Our target is a DUF7480 domain-containing protein from Enterobacterales, and our starting design is a 65-residue minibinder that lays two helices against it. Every structure and binding verdict here comes from prediction rather than measurement.

Target: MNRIILVGTLALLLAGCMHMNDPRPKNYAANITVVDNHVCVRVQPEGDERLAGVIIEEIGNANAILGKHFTDNEMPAVTAATCIPDDNYKFEDGKSYGVSVTLLSPDKRNKGLEPAARLFGVGFSVRNENGIIQVVPAR

Starting design: WRQRRRQQVRQQAEQRVQQAYRQYARQAQRQGMTFTERKQARLDFEWRVFQYYEQVEQQLRRWWW

Predicted complex (target, then binder):
């Protein structure tokens, strides 16, 4: 496992007080489909979970990363039936992507219950044949 | 003016996080990470970003009651 990535990004995040028990977050699988000719990532929220963050990255193109975070007053509601908002990210033919989603339960966070947040991930390739979008989940 | 200052602090945090996203992506690409390694690294990085924003909001609450 490459700790260099973790060390390089920690320089930004070391400004605060840290309760790093260094637990790896438990990972959940996000679902990837095509809905109305758009890439659609779905997750399975529990309880009062709302969307706290989204990362979309294009494999092999570091300049095409999108990251969004929502503060407590701005977290969108999510359901298993709706697509995670992607801010009109352009998914291109022949490219591969990874998407990560963070859900947060404000109730659990305020009560100090764990886990208050859950992380979901999915990787896939995109084909766009004559305007028809298809996704191929990654192995 | 307090709301303006809070917005400025949040905007600065967002700029730092956007730079971190790019650094993460460049480092992952430079190291030739496999797809599986990228999935785990991306999740770990998103967790750190989430914790960073939590710390920013806690500092704003402490400074302003």
């Amino acid at each position: 496992m490459n700790r260099i990535i973790l060390v390089g990004t920690l320089a930004l995040l070391l400004a605060g007080c840290m309760h790093m028990n260094d637990p790896r977050p438990k990972n959940y699988a996000a679902n990837i489909t095509v809905v109305d000719n758009h890439v659609c990532v779905r997750v399975q929220p529990e309880g009062d979970e709302r969307l706290a963050g989204v990362i979309i990255e294009e494999i092999g193109n570091a300049n095409a990363i999108l990251g969004k975070h929502f503060t407590d007053n701005e977290m969108p509601a999510v359901t298993a039936a709706t697509c995670i908002p992607d801010d009109n990210y352009k998914f291109e033919d022949g490219k591969s992507y990874g998407v990560s989603v963070t859900l947060l339960s404000p109730d659990k966070r305020n009560k100090g219950l764990e886990p208050a947040a859950r992380l979901f991930g999915v990787g896939f390739s995109v084909r766009n044949e004559n305007g028809i979008i298809q996704v191929v989940p990654a192995r | 003016w307090r709301q303006r200052r809070r917005q400025q602090v949040r905007q600065q945090a967002e700029q730092r996080v956007q730079q971190a996203y790019r650094q993460y992506a460049r480092q992952a690409q430079r190291q030739g990470m496999t797809f599986t390694e990228r999935k785990q690294a991306r999740l770990d990085f998103e967790w750190r970003v989430f914790q960073y924003y939590e710390q920013v909001e806690q500092q704003l609450r402490r400074w302003w009651w």

Helix 1 runs along target residues G60 to G67, while helix 2 crosses the strands bearing I55, S100, T102 and L119. The helices converge on the target's E57, which takes a hydrogen bond from binder Y24 and salt bridges from R38 and R42. We compare each variant with the template, the best design so far.

Does binding rise after Y24L? No, it is predicted to fall. Tyrosine lies against target E57 and I65, and leucine has no hydroxyl to offer E57. That missing bond is a plausible cause, though the variant cannot be placed reliably on the target.

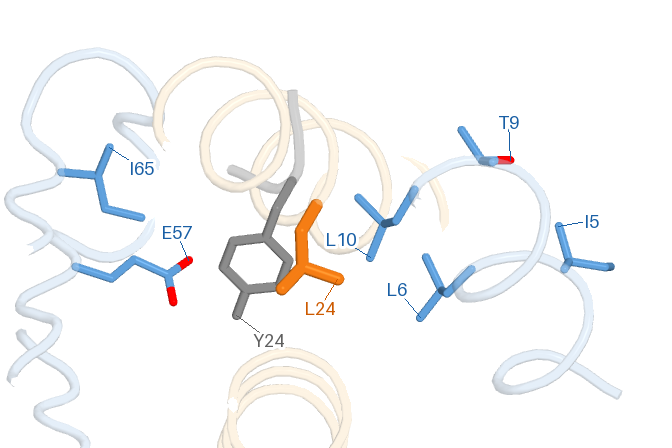
Y24L near target E57 and I65, with the old side chain gray, the new one orange and target residues blue. In every panel, a dashed line is a polar contact in that particular model; only those that persist from model to model count as bonds in the text.

Is the binder improved by A28L+Q40M? It appears not; predicted binding holds level. On helix 1, L28 only grazes target E57. On helix 2, methionine gives up glutamine's hydrogen bond to target N27. The binder shifts and loses its R38 salt bridge, so the contacts hardly explain the tie.

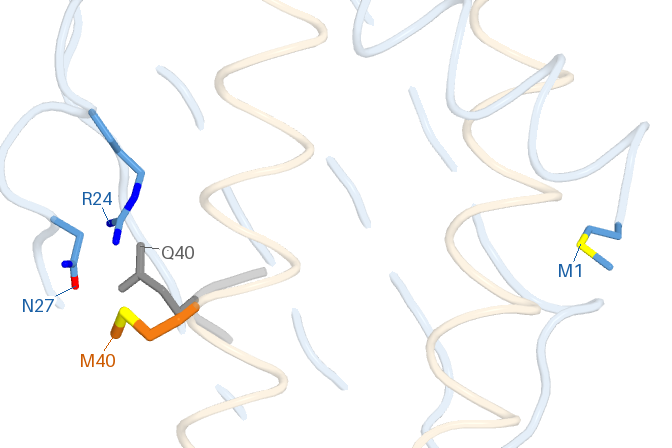
Q40M beside target R24 and N27.

Does K39E make the binder stickier? Yes, the prediction is stickier, and E39 enters the template. This helix 2 lysine scarcely reaches target G121, whereas glutamate settles against it as the binder shifts, and binder F35 gains target S96. Glycine is uncharged, so the benefit may lie in fit.

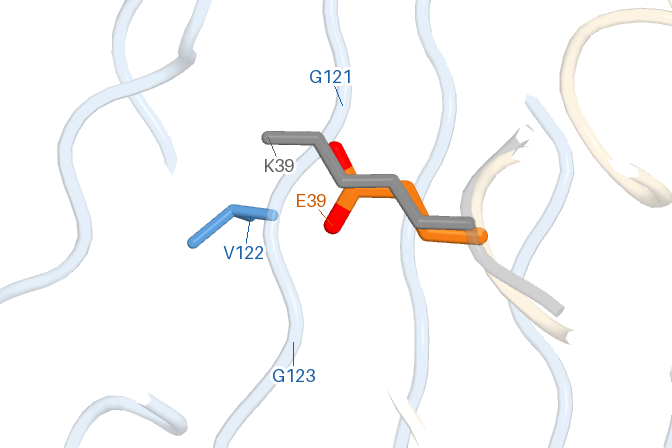
K39E beside target G121, V122 and G123.

Up, down or flat: where does Q12R take predicted binding? Flat. Neither glutamine nor arginine holds a steady contact from this helix 1 site, so the added charge seems to have no partner. We keep Q12.

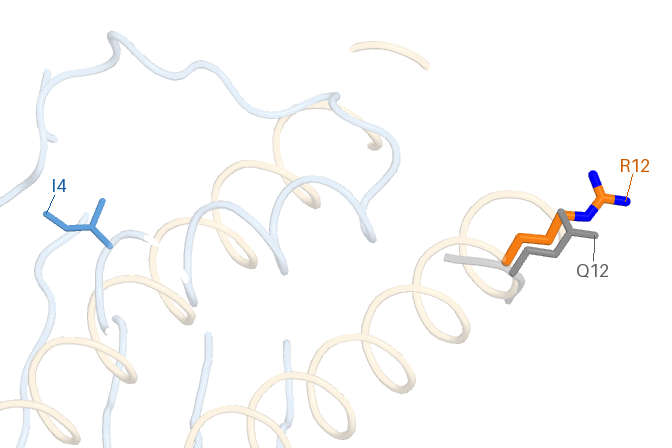
Q12R with target I4.

What consequence does Y52R have? Modelled binding becomes weaker. The helix 2 tyrosine brushes target L13, and arginine loses even that. Elsewhere, E39 leaves target G121 and binder R61 nears the like-charged target R109, so the cost may be indirect.

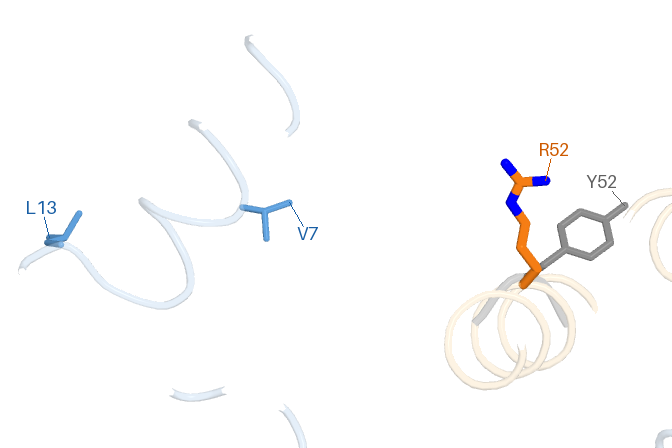
Y52R with target V7 and L13.

True or false: E46P and the template bind about equally? False; the variant is predicted to bind far worse. Glutamate touches target I55 and L119 and hydrogen-bonds to T102, while the proline variant has no dependable placement. Proline lacks the backbone NH a helix needs, and probably disrupts helix 2.

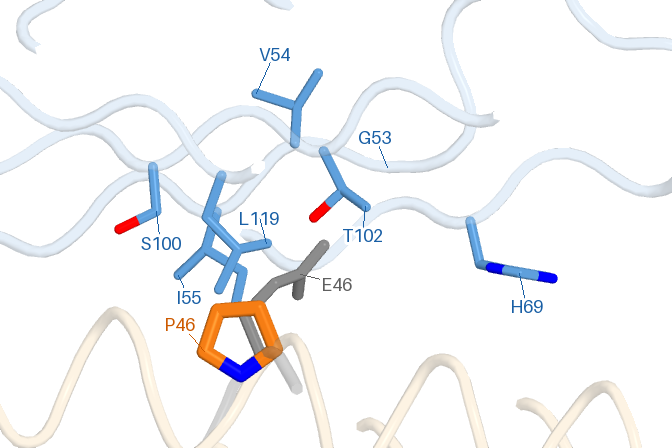
E46P among target I55, T102 and L119.

Does binding rise with Q29Y+R38T? No, computed binding falls sharply. In the template, Q29 bonds to the backbone of target A62, and R38 pairs with target E57. Tyrosine adds bulk beside a loop and threonine cannot form a salt bridge, but no trustworthy arrangement emerges and we cannot divide the blame.

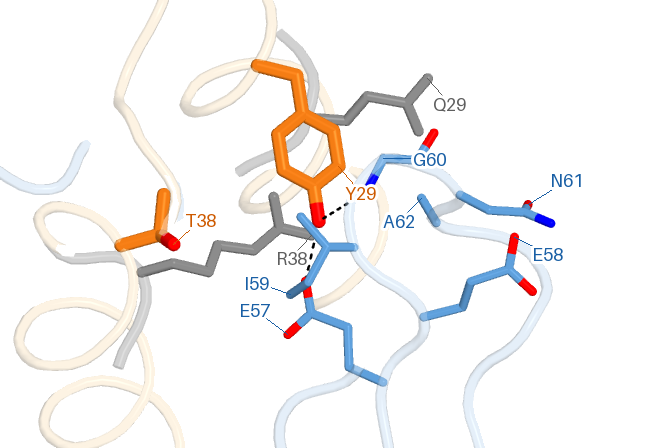
Q29Y+R38T along target E57 to A62.

Is E46F an improvement? It appears not; predicted binding worsens. The ring spreads across target G53, V54, I55, S100 and V101, but forfeits glutamate's hydrogen bond to T102. We may infer that a polar group suits this site better than extra hydrophobic surface.

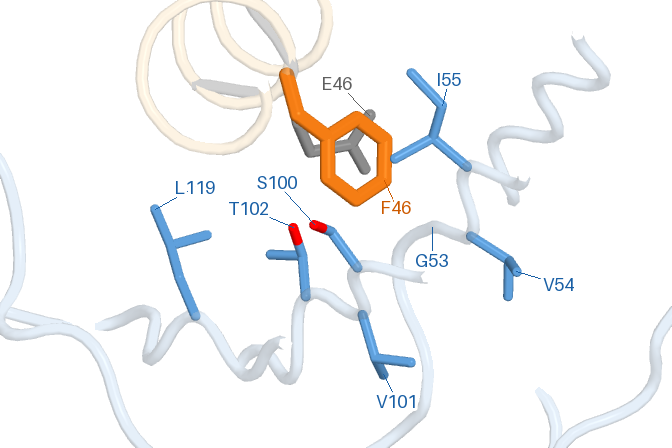
E46F among target G53, I55, S100 and T102.

Does R42Q make the binder stickier? No, less sticky in the prediction. Arginine stretches from helix 2 over target I55, pairs with E57 and bonds to S100. Shorter, neutral glutamine reaches only target G98, and the binder shifts. Its new backbone hydrogen bond apparently cannot repay those losses.

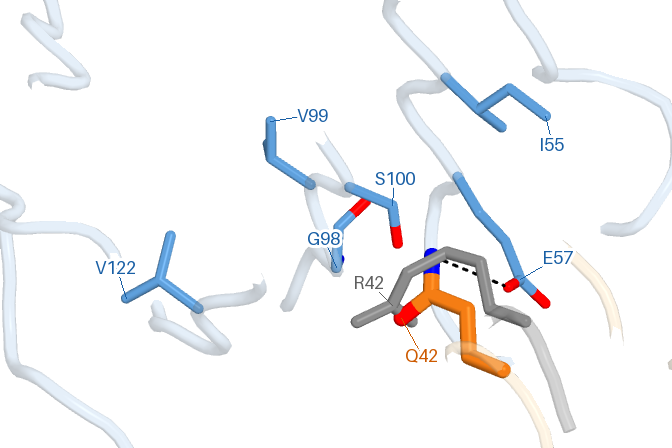
R42Q near target E57, G98 and S100.

Up, down or flat for Y21R? Up, as modelled, and R21 joins the template. The helix 1 tyrosine rests against target I55, I65 and G67. Arginine keeps G67 and hydrogen-bonds to its backbone, suggesting that this strand welcomes a long donor side chain.

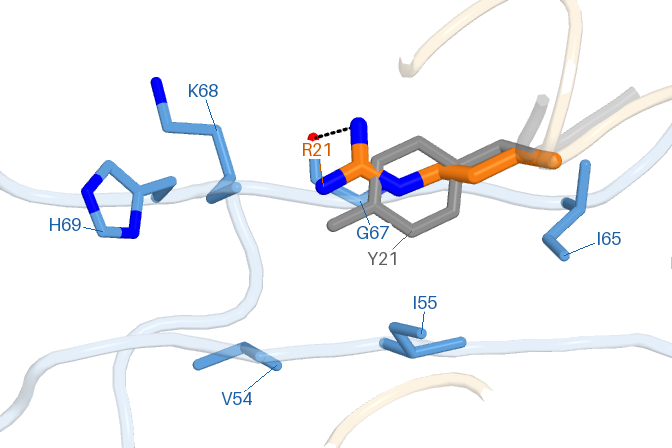
Y21R beside target I55, I65 and G67.

What does E46Q+W64G do to binding? It is predicted to become stronger, and both substitutions carry forward. Glutamine keeps the bond to target T102 and adds one to the G53 backbone, as an amide can donate where a carboxylate cannot. Binder R21, meanwhile, loses its backbone bond. Position 64, in the binder's tail, has no steady contact either way. Q46 offers the visible explanation, but neither substitution is tested alone.

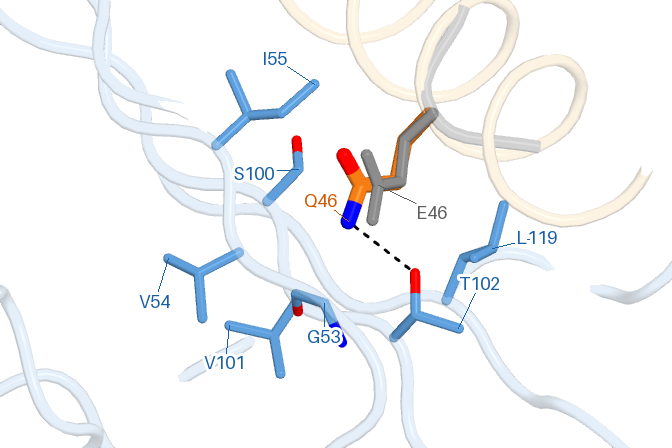
E46Q beside target G53, I55 and T102.

True or false: R38Y roughly matches the template? False; its expected binding is far worse. Tyrosine still reaches from helix 2 to target E57 and I59, but the salt bridge is gone. Filling the space seems a poor replacement for positive charge.

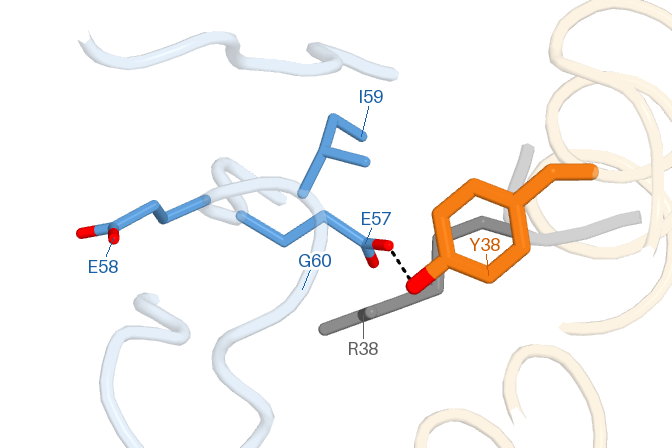
R38Y beside target E57 and I59.

Does binding rise after R42Q+L43Y? No, it drops steeply in the prediction. Tyrosine keeps leucine's contacts with target N27 and L119 and adds bonds to the Y28 and G121 backbones. Yet Q42 again sacrifices the salt bridge to target E57. R42Q already hurts on an earlier template; tyrosine's share remains unknown.

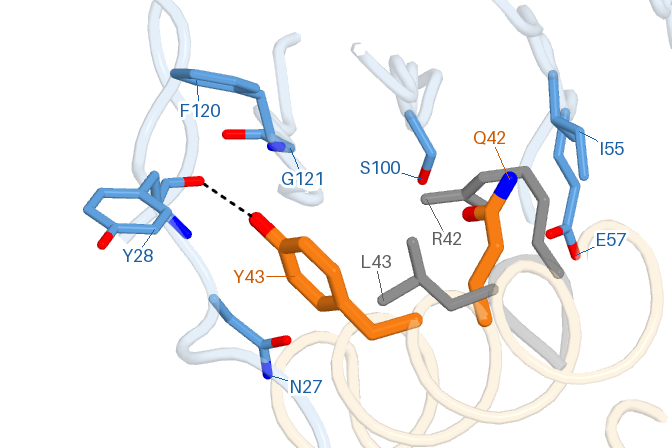
R42Q+L43Y with target Y28, E57, S100 and G121.

Is the binder improved by Y24D? It appears not; modelled binding worsens greatly. Aspartate loses tyrosine's hold on target E57 and I65, and binder F45 slips off target I55. Like leucine, it probably lacks the reach and the donor, and its charge may also repel E57.

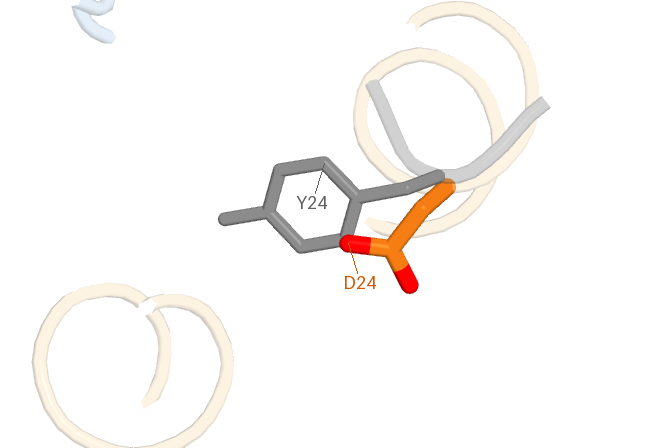
Y24D, with the old binder laid onto the new pose.

Does R21K+L43I make the binder stickier? No, it is predicted to be much less sticky. Lysine keeps target I65 but drops G67, while isoleucine keeps target N27 but drops L119, and the binder shifts. Charge and hydrophobicity are conserved, so shape may matter at either site or both.

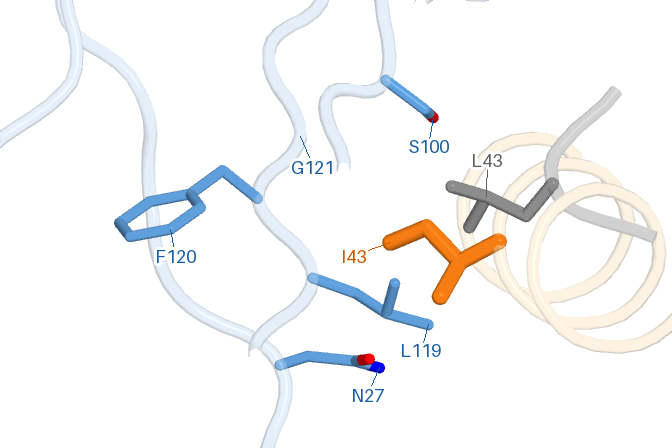
L43I near target N27 and L119.

Up, down or flat with Q31I? Computed binding is flat. The helix 1 glutamine only skims target R3, and isoleucine finds no lasting partner. A shift brings binder Y52 against target V7, L10 and A11 without evident benefit, and the template stands.

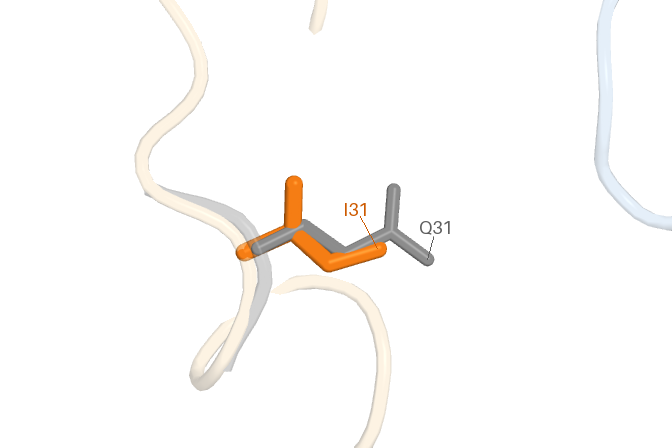
Q31I, with the old binder laid onto the new pose.

What follows from Q29D+L43Q? Predicted binding becomes stronger, and the template takes both. Aspartate keeps the bond to the target's G60 backbone and trades A62 for N61, plausibly accepting from the loop's NH groups. Q43 retains leucine's contacts with target N27 and L119 and bonds to S100, which binder R42 ceases to do. Either substitution, or both, could supply the gain.

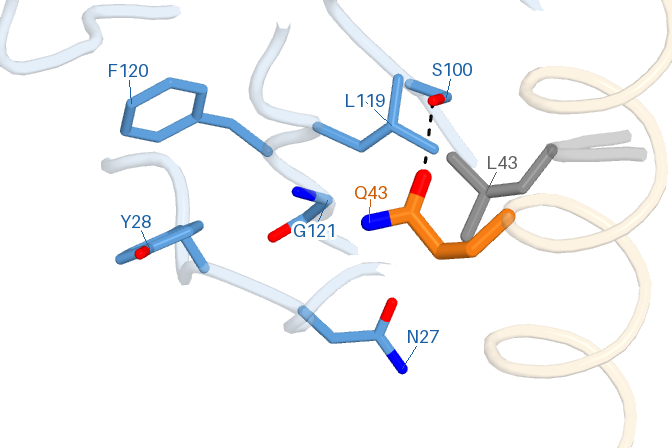
L43Q among target N27, S100 and L119.

True or false: Y52F+Q55Y and the template bind about equally? True, by prediction. These helix 2 positions release target L14 and C17, while binder Q46 regains a bond to target T102. The released contacts may be worth little, or the changes may cancel. We keep the template.

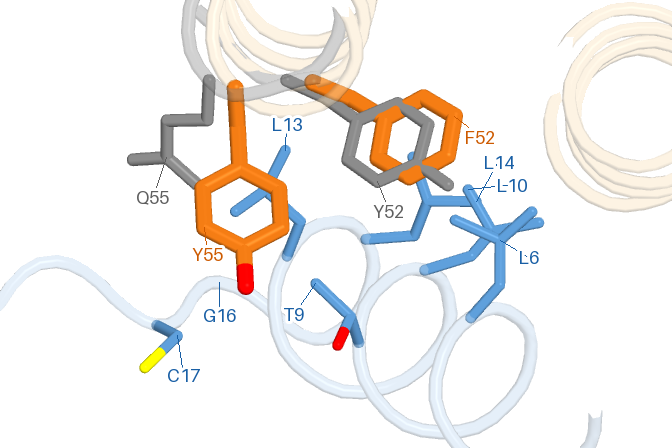
Y52F+Q55Y with target L13, L14 and C17.

The best design overall carries Y21R+Q29D+K39E+L43Q+E46Q+W64G. It is predicted to bind far better than the start, with a confidently modelled interface.

Final design: WRQRRRQQVRQQAEQRVQQARRQYARQADRQGMTFTEREQARQDFQWRVFQYYEQVEQQLRRWGW

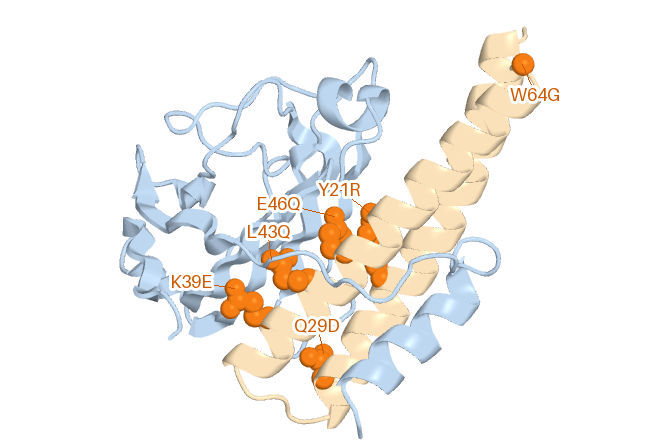
The final complex, with the target pale blue, the binder pale orange and the substituted side chains as orange spheres.

So what does this target want? The predictions favor surrounding its E57 with a tyrosine at binder position 24 and arginines at 38 and 42. Around that center they favor polar side chains that can reach backbone and hydroxyl groups: R21 for target G67, D29 for the G60 loop, and Q43 and Q46 for the strands around S100, although those last three win only as members of pairs. They also prefer glutamate to lysine at 39. Binder F35, F45, W47 and F50 supply hydrophobic contact but go untested, while the substitutions tried at 12, 28, 31, 40 and 55 make little net difference.

The predictions argue against removing E57's partners, placing proline or phenylalanine at 46, putting arginine at 52, or assuming that a conservative pair like R21K+L43I is harmless. Where a larger ring displaces a salt bridge or hydrogen bond, as at 38 and 46, they favor keeping the polar interaction.